How can a nanobody grip a surface where small hydrophobic patches lie among lysines, asparagines and exposed backbone? It has to cover the greasy parts while compensating any polar group it takes from water. The target posing this problem is an AraC-type arabinose-binding/dimerisation domain-containing protein from the Microgenomates group.

Target: MKYKYSAKEAKKINKHGIDLTVYPTNIKSANVVYVSLEKGHFQEFLDKKSWYIYYIIEGKGTFFLNGEKVEVQPTDILAIPPKTRIHYFGKMKMVLTTTPAFNPKNEEHIRFINESEASSK

Starting nanobody: EVQLVESGGGLVQAGGFLRLSCELRGSSFSIDNVAWFRQAPGKEREFVAGMFSSPDYAEFVKGRFTISRDNAKSTVYLQMSSLKPEDTAIYFCARADEGYWFYFPENYKYWGRGTQVTVSS

All structures and effects here come from a model's assessment of the interface, not from measurement. Numbering is sequential along each chain, and residues are the binder's unless marked as the target's. Each variant is compared with the parent sequence, the best design so far.

Problem: In CDR3, F102 rests on target P104 and K105, and Y103 on target K11, I13 and V22. What does F102→Y + Y103→D do?

Solution: It is predicted to destabilize the complex greatly, leaving no reliable pose. A carboxylate probably suits that hydrophobic patch poorly, though neither swap is isolated.

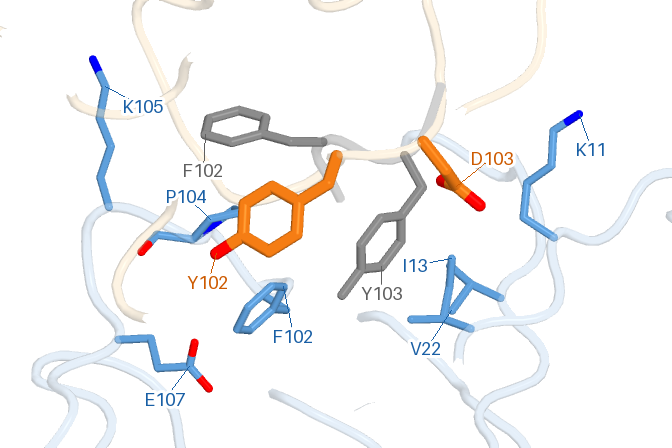
F102→Y + Y103→D overlaid on the parent pose near target I13, V22 and P104, with old side chains gray, new ones orange and target residues blue. Dashes in these pictures mark polar contacts in a single prediction; the text follows the consensus of the predictions, so the two can differ.

Problem: S53 in CDR2 hydrogen-bonds to target E107, while Y100 in CDR3 lies against target K28, A101 and N103. How does S53→T + Y100→S fare?

Solution: It is less likely to bind, by the model, and its placement is uncertain. Serine may be too small to replace the ring.

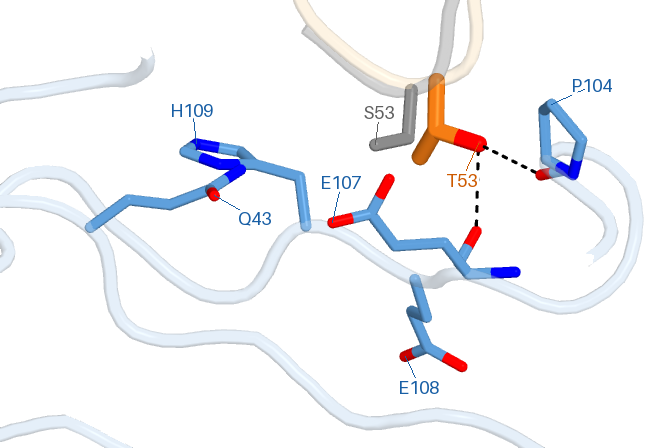
S53→T beside target Q43 and E107.

Problem: E98 in CDR3 grazes target K105, and Y103 covers target I13 and V22. What about E98→Y + Y103→V?

Solution: Expected affinity falls sharply, with no dependable pose. If position 103 is responsible, hydrophobicity alone is insufficient there.

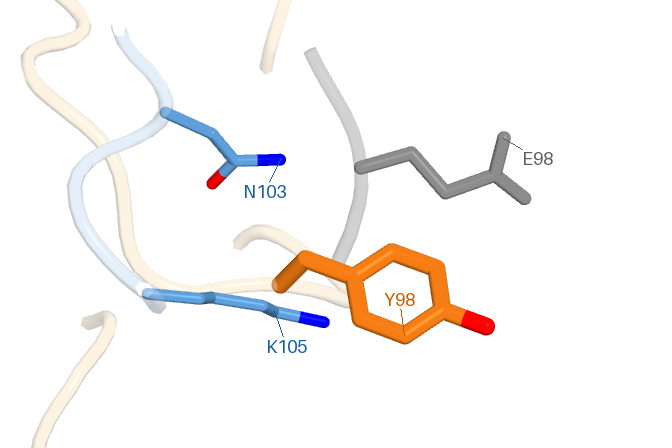
E98→Y overlaid on the parent pose near target N103 and K105.

Problem: I31 in CDR1 has no steady partner, and E98 only brushes target K105. What follows from I31→K + E98→D?

Solution: The pair is predicted to stabilize the complex and enters the parent sequence. D98 hydrogen-bonds to target N103, K31 stays free, and P55 loses a backbone bond to target H16. The shorter acid plausibly positions its carboxylate better.

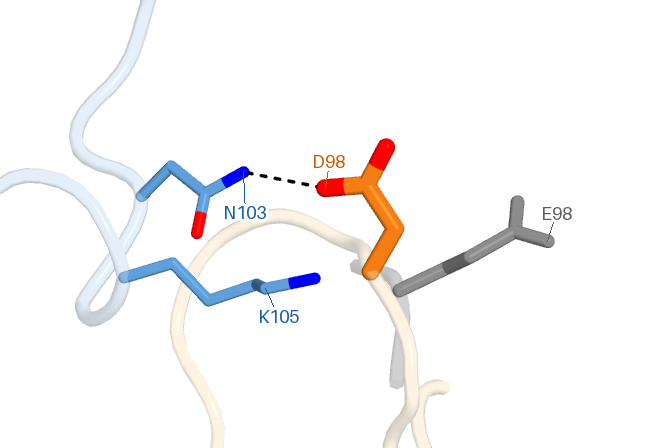
E98→D beside target N103 and K105.

Problem: A58 skims target K12 and I13, G99 bonds to target N103, W101 contacts target V22, N31, V33 and F102, and F104 covers target K11, V22, Y23 and P24. What does A58→R + G99→N + W101→H + F104→Y do?

Solution: By the model, binding becomes far less likely, and no clear pose emerges. Added polarity on hydrophobic surface is one possible cause.

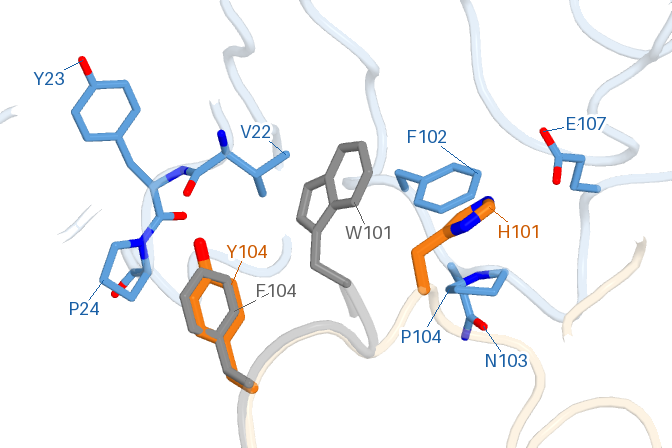
W101→H + F104→Y overlaid on the parent pose near target V22, Y23 and P24.

Problem: F102 leans on target P104, and F104 on the patch around target V22. How does F102→L + F104→A fare?

Solution: It is expected to reduce affinity greatly, and docking is unreliable. Alanine probably leaves bare what the F104 ring covers.

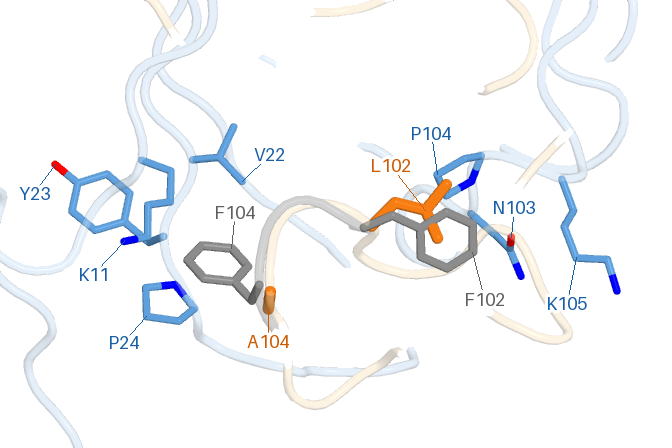
F102→L + F104→A overlaid on the parent pose near target V22, P24 and P104.

Problem: N33 in CDR1 hardly reaches target K105, and F52 in CDR2 meets target P104. What about N33→V + F52→Y?

Solution: This variant is more likely to bind, by the model, and becomes the parent sequence. Both new side chains press on target K105, to which K31 gains a backbone bond. W101 adds target N26 and I27, while S53, S54 and G99 lose hydrogen bonds. Covering lysine's hydrocarbon stem may outweigh those losses.

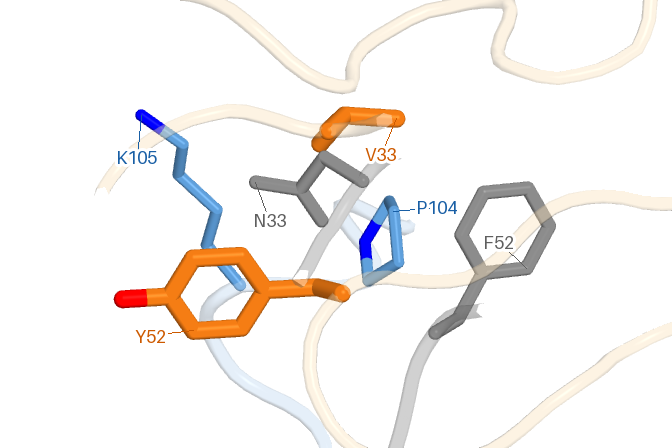
N33→V + F52→Y beside target P104 and K105.

Problem: Y52 covers target P104 and K105, S53 grazes target E107, Y100 spans target K28 and A101 to N103, and F104 sits by target V22. What follows from Y52→R + S53→Y + Y100→N + F104→I?

Solution: Strong destabilization is predicted, with no trustworthy pose. Removing several packed rings at once is a likely reason.

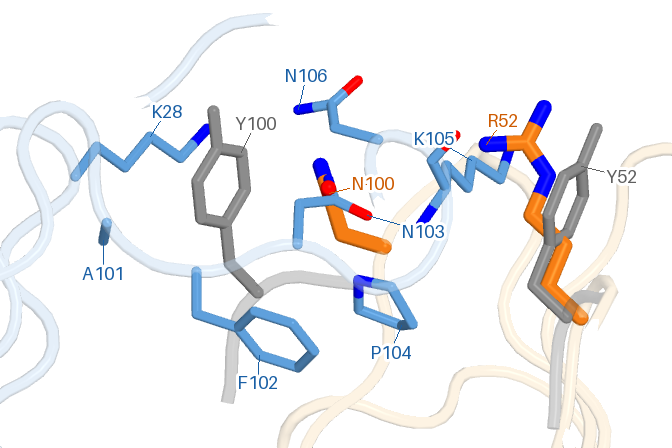
Y52→R + Y100→N overlaid on the parent pose near target K28, N103 and K105.

Problem: In CDR2, D56 forms a salt bridge with target K15, and Y57 pairs its backbone with target N14. What does D56→M + Y57→W do?

Solution: It is expected to reduce affinity. M56 finds no steady partner, and W57 trades the backbone pairing for target H109 and F112. The bulkier ring may pull the binder out of register.

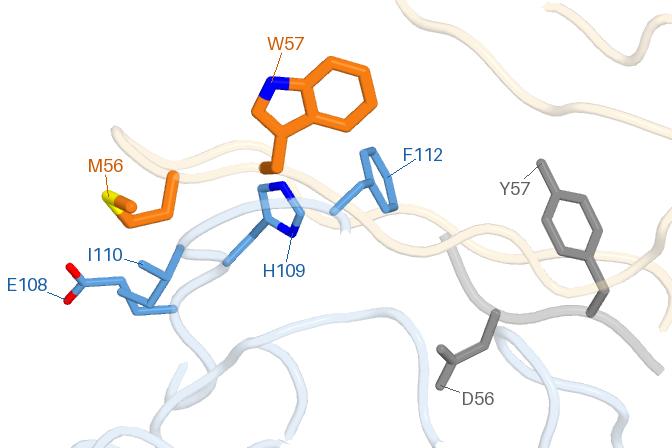
D56→M + Y57→W near target H109 and F112, with the parent overlaid on the new pose.

Problem: Y52 touches target P104 and K105, while D98 now pairs with target K28 and N103. What happens on reverting with Y52→F + D98→E?

Solution: The model makes binding less likely. F52 keeps only target P104, and E98 loses both partners, although S53 and S54 regain hydrogen bonds. This suggests that the hydroxyl, the shorter acid or both matter.

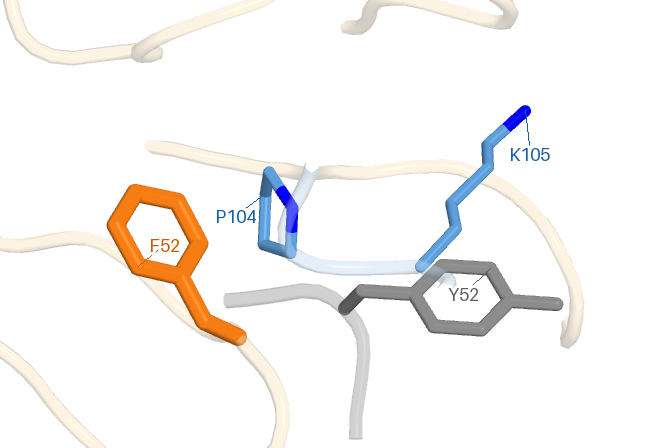
Y52→F beside target P104 and K105.

Problem: D32 in CDR1 brushes target K105, and S54 in CDR2 skims target Q43, E107 and H109. How does D32→S + S54→R fare?

Solution: It is predicted to destabilize the complex severely, and no pose is convincing. Arginine may be too bulky here, or losing an acid near lysine may hurt.

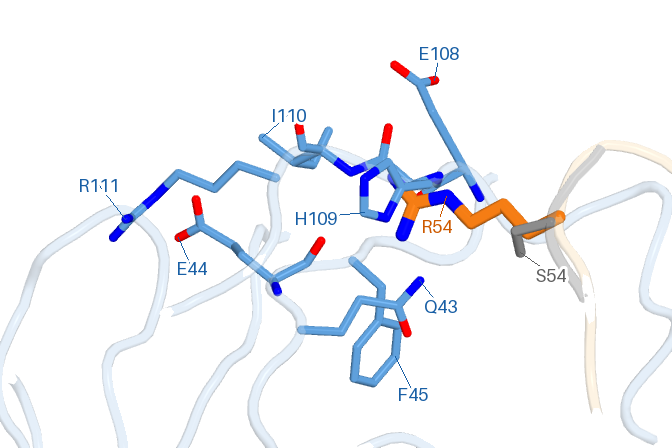
S54→R overlaid on the parent pose near target Q43 and H109.

Problem: G99 lightly touches target F102 to P104, and Y100 lies across target K28 and A101 to N103. What about G99→E + Y100→N?

Solution: Expected affinity drops. E99 forms a salt bridge with target K28, and N100 bonds to target N103, but D98 loses its own bond there. The new polar contacts apparently fail to repay the lost packing.

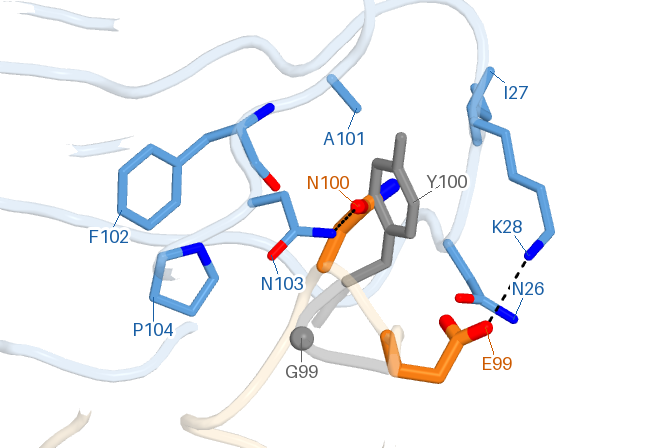
G99→E + Y100→N beside target K28 and N103.

Problem: D56 and D98 pair with target K15 and K28, respectively, while Y103 and F104 flank target V22. What does D56→R + D98→G + Y103→F + F104→L do?

Solution: The variant is far less likely to bind, by the model, and cannot be placed reliably. It removes salt-bridging acids and alters both rings, so the cause remains unresolved.

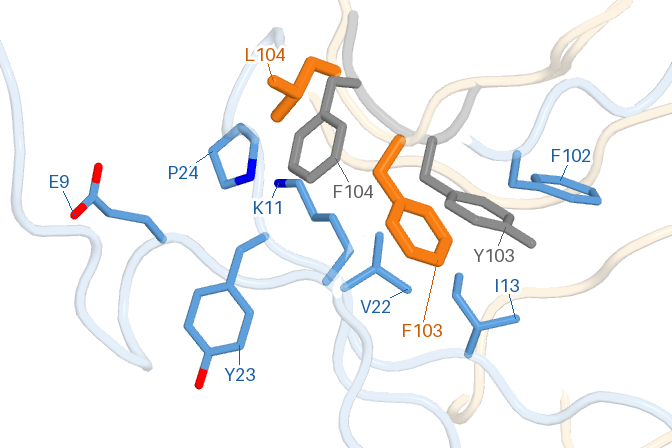
Y103→F + F104→L overlaid on the parent pose near target K11, I13 and V22.

Problem: P55 in CDR2 grazes target H16, and Y108 in CDR3 has no steady contact. What follows from P55→A + Y108→W?

Solution: The swaps are expected to enhance affinity and join the parent sequence. Neither gains a contact, though W101 now bonds to the backbone of target I27. The contacts offer no direct explanation.

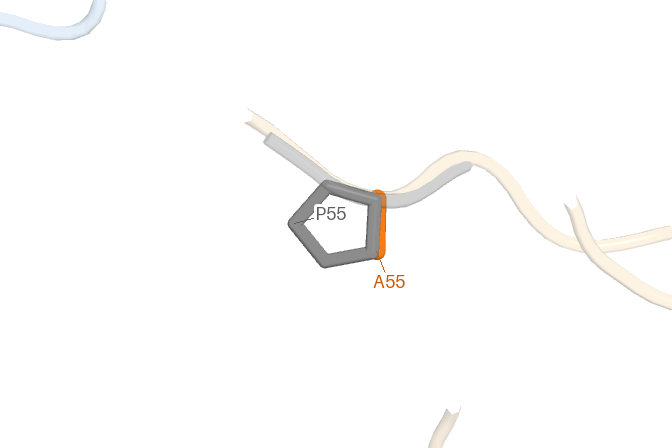
P55→A, with no target residue close enough to draw.

Problem: A96 in CDR3 has no steady partner, whereas W101 lies along target P24 to I27 and N31. How does A96→S + W101→G fare?

Solution: Predicted affinity is about unchanged, and the parent sequence stays. Neither new residue holds a contact, while Y103 picks up target F102. Despite its broad footprint, the tryptophan seems dispensable in this setting.

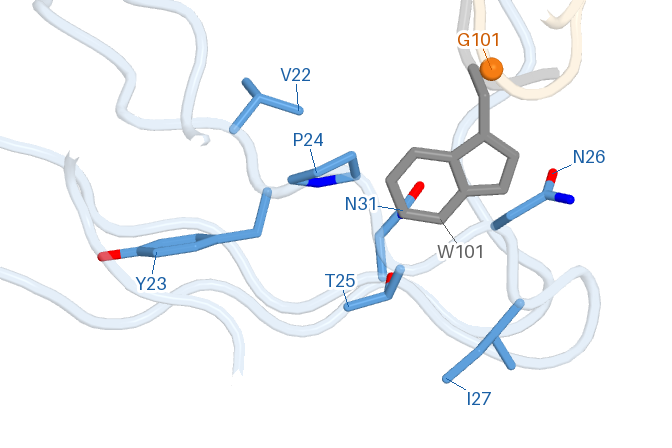
W101→G beside target P24, N26, I27 and N31.

Problem: Y100 rests on target K28, A101 and N103, and F104 on target K11 and V22 to P24. What about Y100→D + F104→R?

Solution: A large loss of affinity is expected, with no credible pose. Charges probably substitute badly for these rings, especially arginine beside target K11.

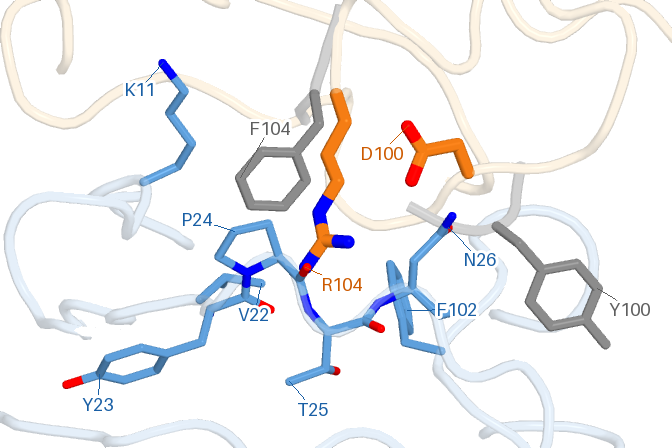
Y100→D + F104→R overlaid on the parent pose near target K11, V22 and P24.

Problem: K31 has a backbone bond with target K105, Y52 covers target P104 and K105, D98 bonds to target N103, and N107 in CDR3 skims target N26. What does K31→W + Y52→Q + D98→N + N107→W do?

Solution: It is predicted to destabilize the complex greatly, leaving the pose uncertain. Disturbing the grip around target N103 to K105 could explain this, as could the added bulk.

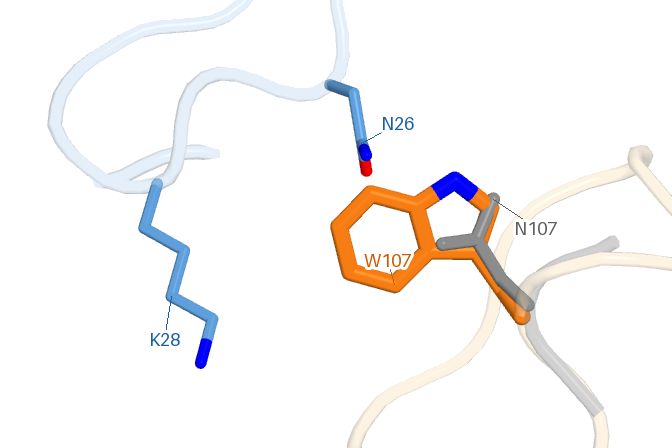
N107→W overlaid on the parent pose near target N26 and K28.

Problem: D56 pairs with target K15 but sits near target E107, and E59 holds target K12 but sits near target D19. F102 touches target P104, and P105 has no steady contact. How does D56→S + E59→L + F102→M + P105→A fare?

Solution: It is more likely to bind, by the model, and is kept. S56 still touches target K15, L59 retains its packing and backbone pairing with target K12, and M102 covers target P104, though Y100 leaves target K28. Relief of repulsion between acids may outweigh the lost salt bridge, but no swap is isolated.

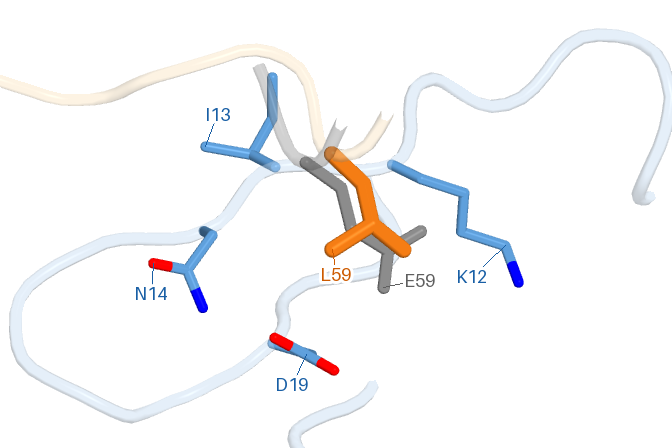
E59→L beside target K12 and D19.

This variant is the best overall, with a confidently modelled interface and far higher expected affinity than the start. It carries I31→K + N33→V + F52→Y + P55→A + D56→S + E59→L + E98→D + F102→M + P105→A + Y108→W.

Final nanobody: EVQLVESGGGLVQAGGFLRLSCELRGSSFSKDVVAWFRQAPGKEREFVAGMYSSASYALFVKGRFTISRDNAKSTVYLQMSSLKPEDTAIYFCARADDGYWMYFAENWKYWGRGTQVTVSS

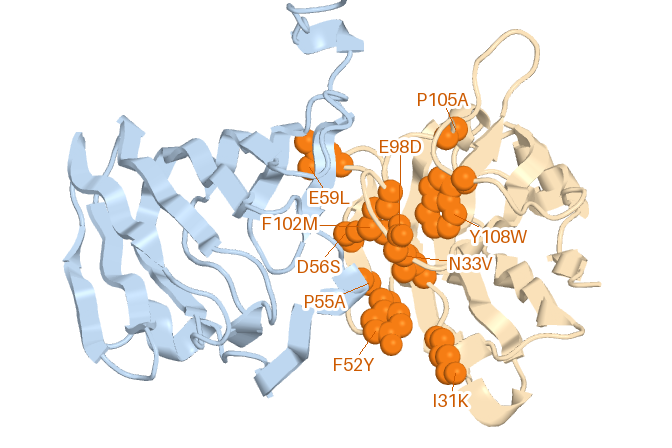
The final complex, with the target pale blue, the binder pale orange and side chains that differ from the start as orange spheres.

What, then, does this target want? Because swaps always come in groups, each preference is an inference. The predictions favor Y103 and F104 over the patch around target I13, V22 and P24, with Y100 and the short acid D98 at target N103. Around target P104 and K105, they favor the packing of V33 and Y52, with a hydrophobic methionine or phenylalanine at binder position 102. They also favor backbone pairing from positions 57 and 59 to target N14 and K12, with neutral S56 and L59 near the target's acids.

The predictions disfavor shrinking or charging the rings at 100, 103 and 104, and variants with bulky replacements at 53, 54 or 57 also fare poorly. W101 appears replaceable, so a large footprint alone does not show which residue carries the interface.